# A nanobody against a bacterial DUF2442 domain

Let's begin on the surface that the nanobody covered. Our target was a bacterial DUF2442 domain-containing protein, and the covered face combined a patch of aromatic and aliphatic side chains, an exposed histidine and tyrosine, and a stretch of open backbone bearing two aspartates. The nanobody met it mostly through CDR2, with help from CDR1, CDR3 and one framework lysine.

The target sequence: MYWDVVEARVLGTLEFAVTFADGLSGKVKILPTHLYGVFEKLRDPDFFKELRVTDGFVSWPGDIDIAPDAMYREIKSKGTWVLE

The starting nanobody: QVQLVESGGGLVQVGGSLRLSCVVSGSVSSLNILGWYRQAPGKRREMVADINVYGLRAYAGSVKGRFTISRDNAKKTSYLQMNNVKPEDTGVYYCRLESDGDYWGQGTQVTVSS

Computed backbone of the complex, before any changes:
Amino acid sequence: MYWDVVEARVLGTLEFAVTFADGLSGKVKILPTHLYGVFEKLRDPDFFKELRVTDGFVSWPGDIDIAPDAMYREIKSKGTWVLE
Amino acid sequence: QVQLVESGGGLVQVGGSLRLSCVVSGSVSSLNILGWYRQAPGKRREMVADINVYGLRAYAGSVKGRFTISRDNAKKTSYLQMNNVKPEDTGVYYCRLESDGDYWGQGTQVTVSS
């Protein structure tokens, strides 16, 4: 799919860059106030830095990932996605 | 009043597919986790998948790669796509909303037959 992630890298605290299969790129910033429940471990920088690209999406250890289609839409529209 | 209504349960053959839906009605906060849990007879209720409003997803290891959770925020609906089902997937599937409260649906039966 054109919204498949082909590359991702950590930029800093709860922030990463992505590149999509169609060449679109952008940044994602996650606010820590929205990381609770099963997602709370993403607040740990040592855990967050372990992100990787798996089968077209960004994933972390422990079977956590993020759906790429919403990320693509927001980045295409705004260049950056802040998850507030 | 918040209500969660599951649909899509039923009988499915081993290796088959089934899609569950959960519609949320009523007023909820903007920050929430929609999830699917399941309970087989004689076992405790277990997490199957969670998705938050941003599209972060978490899965039980036993379903990773076979089940996909998604949501449609405009319809206040979560979906669980169950592929390559196994007999151990049999159970009652409950929709969960974790928000400013903890809300559960009534459950929908999924039965995997050989």
């Amino acid at each position: 799919m054109y919204w498949d992630v082909v590359e991702a890298r950590v930029l800093g605290t709860l922030e990463f860059a992505v590149t999509f299969a169609d060449g679109l790129s952008g940044k994602v910033k996650i606010l820590p106030t929205h990381l609770y429940g099963v997602f709370e471990k993403l607040r740990d920088p040592d855990f967050f830095k372990e992100l990787r690209v798996t089968d077209g999406f960004v994933s972390w250890p422990g079977d956590i990932d993020i759906a790429p289609d919403a990320m693509y839409r927001e980045i295409k529209s705004k260049g950056t996605w802040v998850l507030e | 009043q918040v209500q969660l209504v599951e649909s899509g349960g039923g009988l499915v053959q081993v290796g088959g597919s089934l899609r569950l839906s959960c519609v949320v009605s009523g007023s909820v906060s903007s920050l929430n986790i929609l999830g699917w849990y399941r309970q087989a007879p004689g076992k405790r209720r277990e997490m199957v998948a969670d998705i938050n409003v941003y599209g972060l997803r978490a899965y039980a290891g036993s379903v990773k790669g076979r089940f996909t959770i998604s949501r449609d925020n405009a319809k206040k609906t979560s979906y669980l796509q169950m592929n390559n089902v196994k007999p151990e997937d049999t159970g009652v599937y409950y929709c969960r909303l974790e928000s400013d409260g903890d809300y559960w649906g009534q459950g929908t039966q999924v039965t995997v037959s050989s």

Every structure and every verdict on binding here came from computation, with no experimental measurement behind it. A script chose the substitutions, and each mutant was built on the current lead and compared with it. Numbering runs sequentially along each chain rather than by an antibody scheme.

## CDR1 and CDR2 across the target's face

The first mutant combined L31→F in CDR1 with A58→T in CDR2. L31 had rested against the target's H34 and hydrogen-bonded through its backbone to Y36, while A58 had sat against the target's V38 and F39. The pair was predicted to weaken binding greatly. No reliable placement on the target emerged; either larger side chain may have been hard to accommodate.

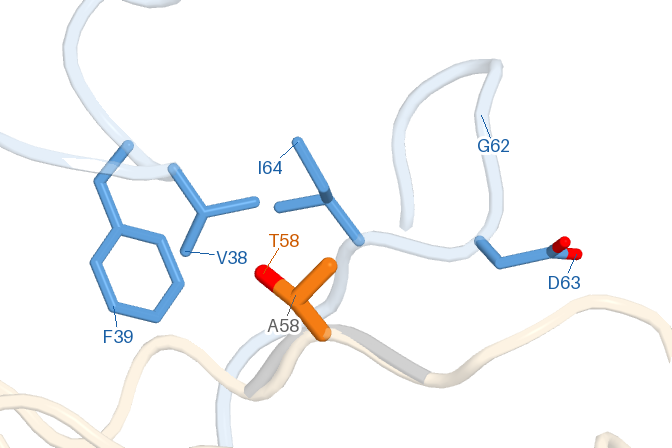
A58→T, laid onto the earlier design's pose near target V38 and F39, with the old side chain gray, the new one orange and target residues blue. Throughout, dashed lines are the polar contacts of just the one model drawn; the discussion ignores those that don't recur across predictions.

Next came I33→Y, at a CDR1 isoleucine that had nestled against the target's Y36 and F39. This mutant was expected to be a much weaker binder. Its pose was too uncertain to interpret, but a long, polar-tipped ring plausibly did not fit where a compact hydrophobe had.

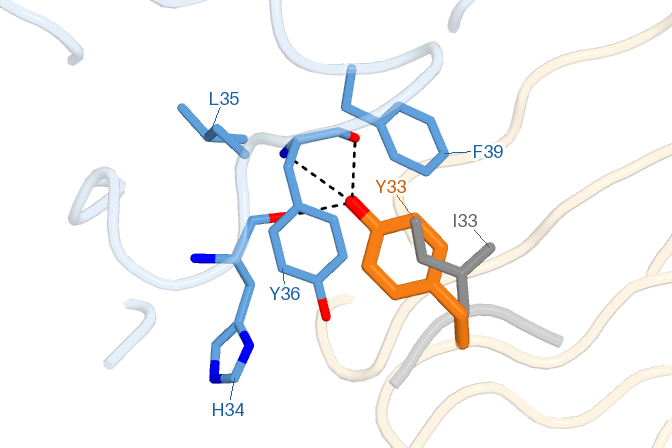
I33→Y beside target Y36 and F39.

Then R57→P was paired with A58→T. The arginine had made a backbone-to-backbone hydrogen bond and a salt bridge with the target's D65, and also touched A67; the alanine had lain against V38 and F39. In silico, the mutant underperformed badly. It found no dependable pose. Proline lacks both a backbone NH and a charge, which could explain this, though the threonine may have contributed.

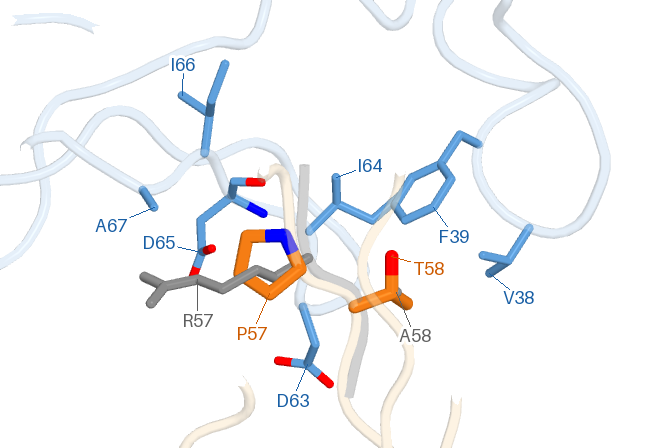
R57→P and A58→T, laid onto the earlier design's pose near target V38, F39 and D65.

Further along CDR2, Y59→E replaced a tyrosine whose backbone had paired with that of the target's D63. The substitution was predicted to destabilize the complex severely. The backbone bond survived, but the new carboxylate lay close to the target's D65, and binder L56 lost contact with target W60. Repulsion between like charges was the likely cause.

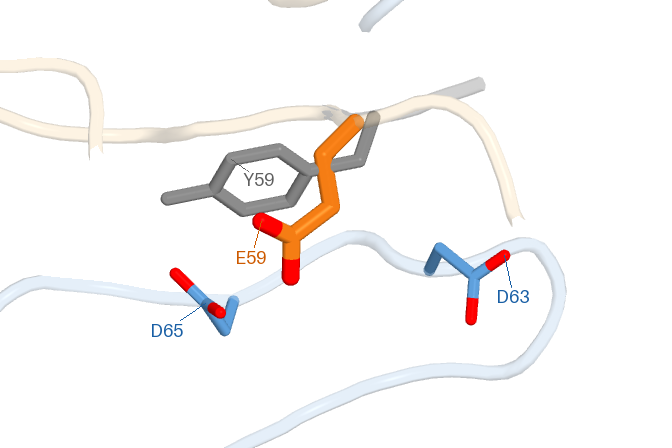
Y59→E near target D63 and D65.

## The rim around the target's H34

Y54→W came together with E98→V. In CDR2, Y54 had touched the target's H34, L83 and E84, hydrogen-bonding to H34 and to the E84 backbone; in CDR3, E98 had leaned on the target's Y36. Predicted binding was essentially unchanged, and the starting design remained the lead. The tryptophan gave up those hydrogen bonds but additionally reached the target's I30 and W81, while the valine only grazed Y36. Gains and losses may have cancelled.

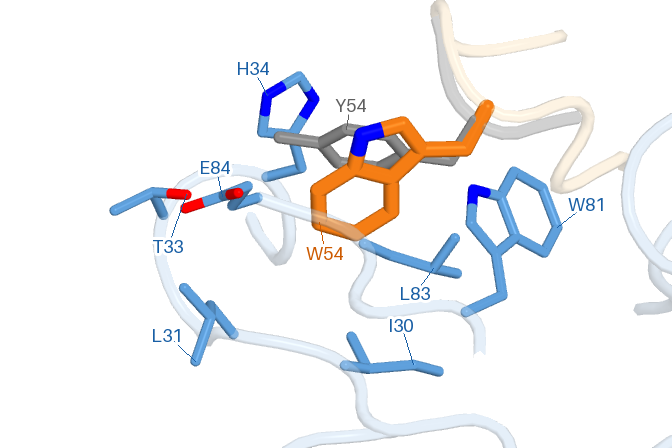
Y54→W among target I30, H34, W81, L83 and E84.

Another mutant joined S29→P with Y54→V. The CDR1 serine had made no lasting contact with the target, whereas the tyrosine had spanned the target's H34, L83 and E84. This one was expected to be a stronger binder, and it became the current lead. The proline also stayed off the target, the valine kept H34 and L83, and binder N52 gained a hydrogen bond to the H34 backbone. A smaller residue may have let CDR2 settle closer, or proline may have stiffened CDR1; their effects could not be separated.

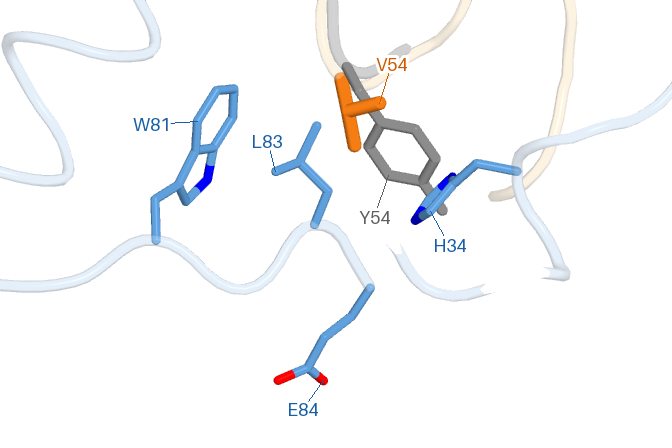
Y54→V beside target H34, L83 and E84.

On that background came L31→Y and V54→T. L31 had been holding the target's Y36 through a backbone hydrogen bond, and V54 had touched the target's H34 and L83. Together they were predicted to weaken binding. The tyrosine kept the backbone bond and added contact with the target's T33 and H34, but the threonine lost L83. Swapping a methyl for a hydroxyl beside a leucine may have cost more than the new ring supplied.

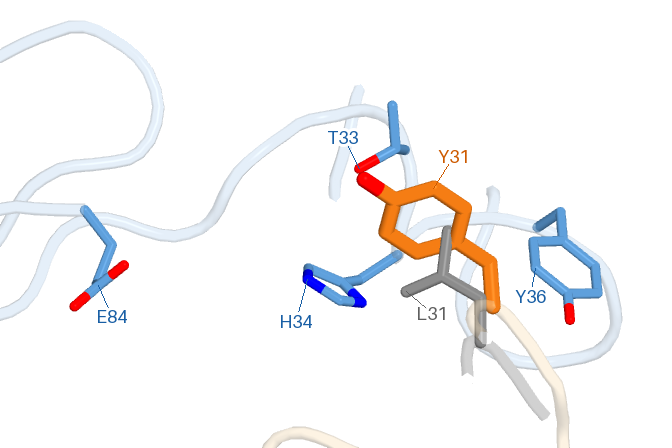
L31→Y near target T33, H34 and Y36.

## CDR2 along the target's D65 strand

D50→P and R57→W changed two CDR2 positions. D50 had lain against the target's V38, and R57 had gripped the target's D65 by both backbone and side chain. The mutant underperformed the current lead by a wide margin in silico. It could not be positioned with confidence. Tryptophan cannot make the salt bridge, and proline may have distorted the nanobody's own strand.

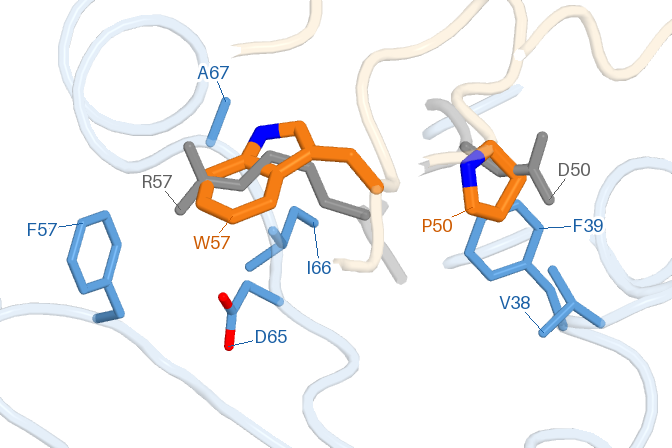
D50→P and R57→W near target V38, F39 and D65.

The next mutant carried G55→L and R57→V. The glycine had made a backbone-to-backbone hydrogen bond with the target's A67, next to the arginine's hold on D65. A far weaker binder was expected from this combination. The leucine lost the A67 bond and only brushed the target from D65 to A70. The valine kept the backbone pairing without a salt bridge, and binder L56 slipped off target W60. The loop seemed to have loosened, though neither substitution could be singled out.

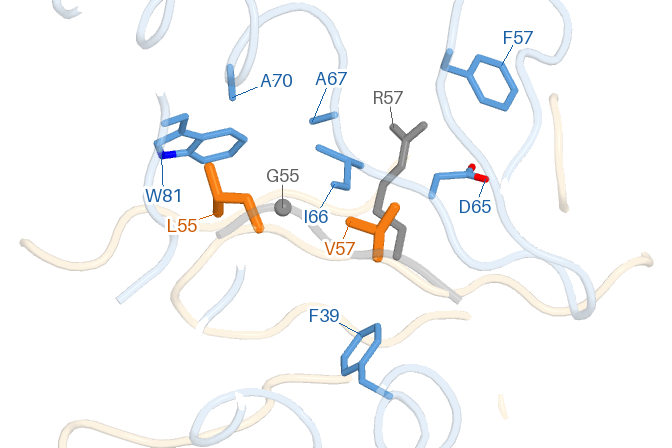
G55→L and R57→V along target D65, I66, A67 and A70.

R57→N then changed that arginine, the partner of the target's D65 and A67, on its own. It was predicted to destabilize the complex greatly. Asparagine kept the backbone pairing and even hydrogen-bonded to D65 through its side chain, but the salt bridge and A67 contact disappeared, as did binder G55's bond to A67. A short neutral amide apparently could not replace arginine's charge and reach.

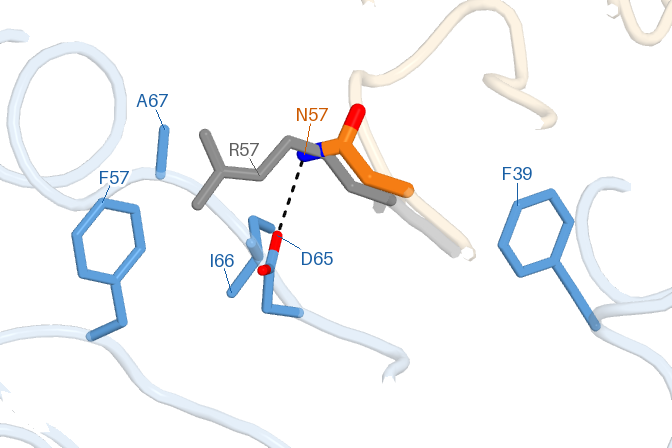
R57→N beside target D65 and A67.

## The loop around the target's Y36

N32→F and N52→I replaced two asparagines. N32, in CDR1, had hydrogen-bonded through its backbone to the target's Y36; N52, in CDR2, had bonded to the target's H34 backbone and touched F39. The mutant underperformed in silico. The phenylalanine scarcely met Y36, and the isoleucine contacted H34, Y36 and F39 without the hydrogen bond. Neighbors shifted too: the backbone bond to Y36 passed from binder L31 to I33, V54 lost H34, and L56 lost W60. The added hydrophobic contact probably did not repay the disruption.

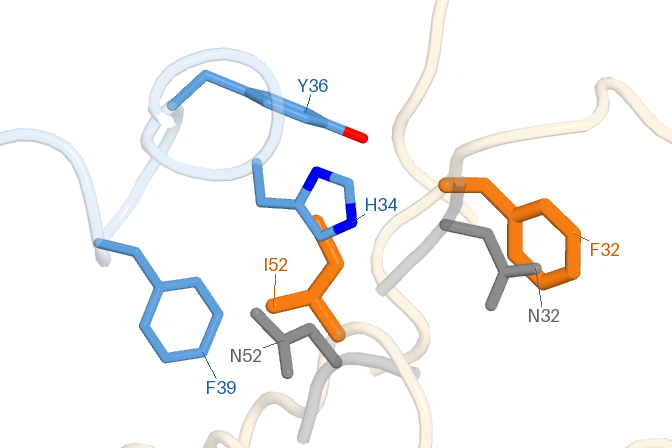
N32→F and N52→I near target H34, Y36 and F39.

N32→D made a subtler change to the same partner of the target's Y36. This mutant was expected to be a weaker binder. Aspartate, like phenylalanine, lost the backbone bond and kept only marginal contact. Since such different replacements both let go, the asparagine may have helped shape CDR1.

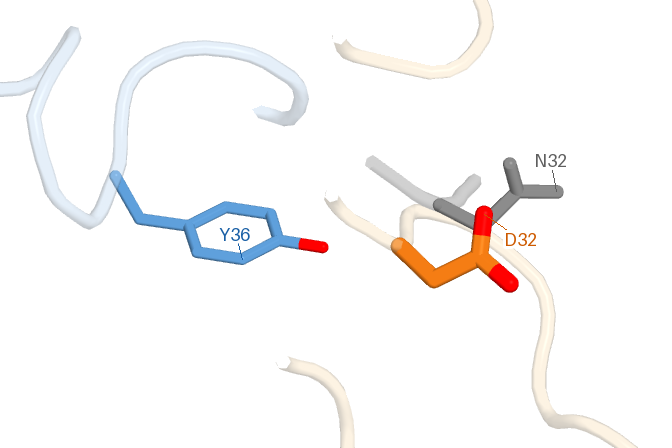
N32→D beside target Y36.

Next door, L31→N replaced the leucine whose only steady link was its backbone bond to the target's Y36. The substitution was predicted to strengthen binding, and it was carried into the current lead. Asparagine retained that bond and added hydrogen bonds to the target's H34 and the T33 backbone. Binder D50 also regained target F39, and E98 gained a backbone bond to Y36. A small amide seemed to suit this polar rim.

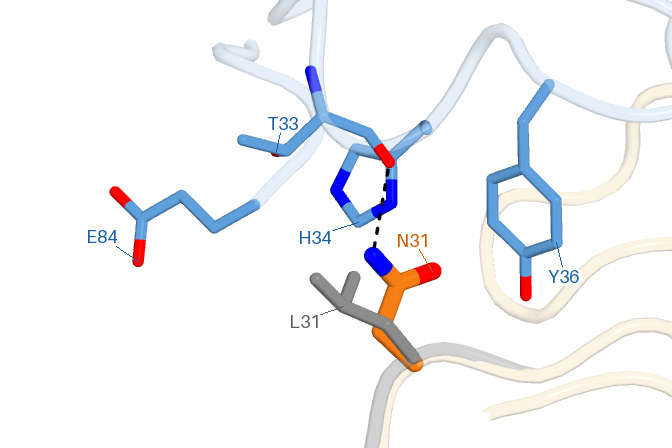
L31→N near target T33, H34 and Y36.

N31→A was then combined with A58→S. N31 had been bonded to the target's T33, H34 and Y36, and A58 had remained against the target's V38 and F39. Here the prediction was for greatly weakened binding. Alanine kept only the backbone bond to Y36, serine still touched V38 and F39, and binder D50 lost F39. The missing hydrogen bonds, a hydroxyl against a hydrophobic surface, or both could have been responsible.

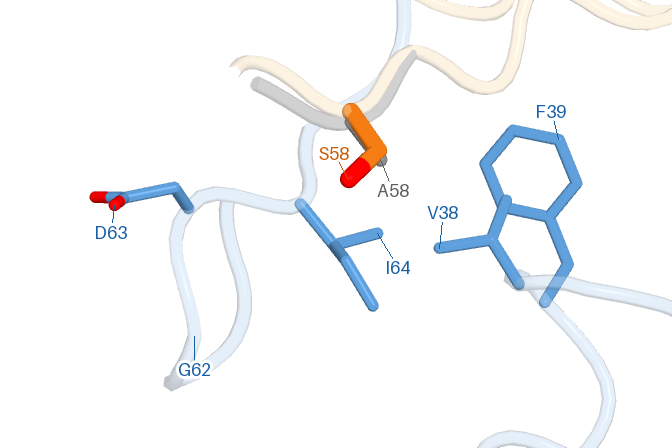
A58→S near target V38 and F39.

## CDR2 and the hydrophobic patch

D50→N arrived with G55→F. The aspartate had touched the target's V38 and F39, and the glycine had offered just its backbone bond to the target's A67. The pair was predicted to stabilize the complex, and both joined the current lead. The phenylalanine preserved that bond and reached the target's A70 and W81; the asparagine kept only V38, and binder E98 stopped leaning on Y36. Unlike the earlier leucine, the ring found firm hydrophobic contact, although removing a charge beside V38 may also have helped.

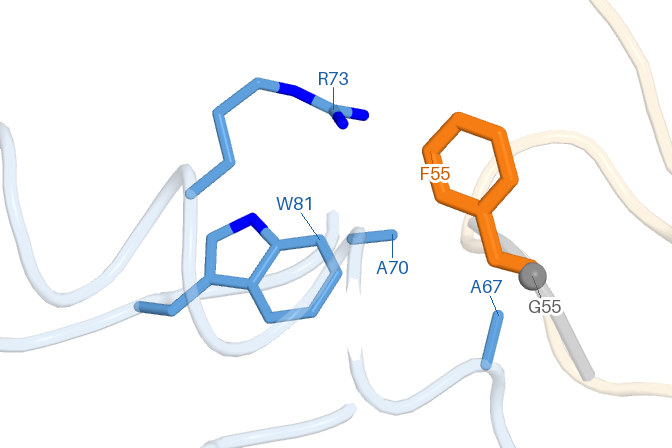
G55→F near target A67, A70 and W81.

L56→F and A58→W enlarged two hydrophobic residues. L56 had been seated among the target's I30, F39, L42, W60 and I66, with A58 against V38 and F39. The result was expected to be a much weaker binder. Yet both kept their neighbors: the phenylalanine added the target's L35, and the tryptophan added D63, I64 and a hydrogen bond to the G62 backbone. The contacts did not explain the loss, though crowding was a possibility.

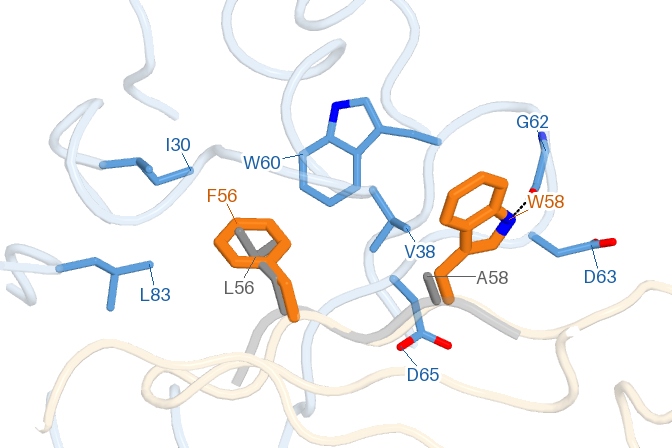
L56→F and A58→W among target I30, V38, W60, G62 and D63.

## The whole interface

The best design overall carried S29→P, L31→N, D50→N, Y54→V and G55→F. It was expected to be a far stronger binder than the start, and its interface was predicted with confidence.

Its sequence: QVQLVESGGGLVQVGGSLRLSCVVSGSVPSNNILGWYRQAPGKRREMVANINVVFLRAYAGSVKGRFTISRDNAKKTSYLQMNNVKPEDTGVYYCRLESDGDYWGQGTQVTVSS

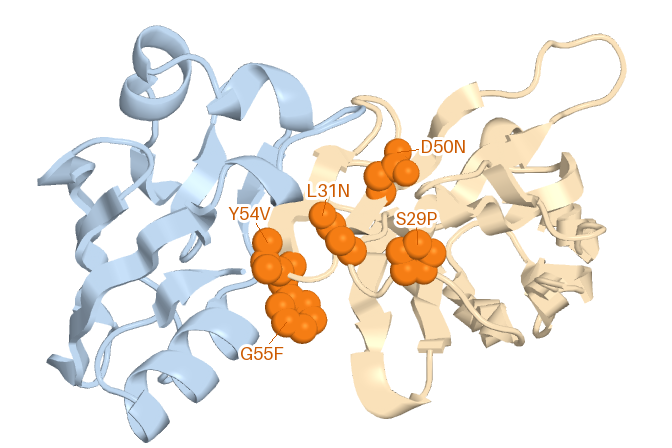
The final complex, with the target pale blue, the binder pale orange and the side chains that differ from the start as orange spheres.

So what did this target want? The predictions favored a CDR2 whose backbone at 55, 57 and 59 paired with the target's A67, D65 and D63. Positive side chains suited that acidic edge, with binder R57 meeting D65 and K64 meeting D63. A neutral asparagine at 57 or a glutamate at 59 was predicted to be very costly.

Over the hydrophobic patch, they favored moderate size: binder L56 among the target's F39, L42 and W60, I33 against Y36 and F39, and A58 against V38 and F39. Tyrosine at 33 was a change to avoid, and every mutant altering 58 fared poorly, though each carried a second substitution. At the edges, the best design placed F55 against the target's A70 and W81, V54 against H34 and L83, and a neutral N50 beside V38, all introduced in paired substitutions.

Along the polar rim, the predictions favored asparagines: binder N31 and N52 to hydrogen-bond with the target's T33 and H34 backbones, and N32 left in place near Y36. Throughout, they favored preserving hydrogen bonds along the backbone and complementary charge over simply adding bulk.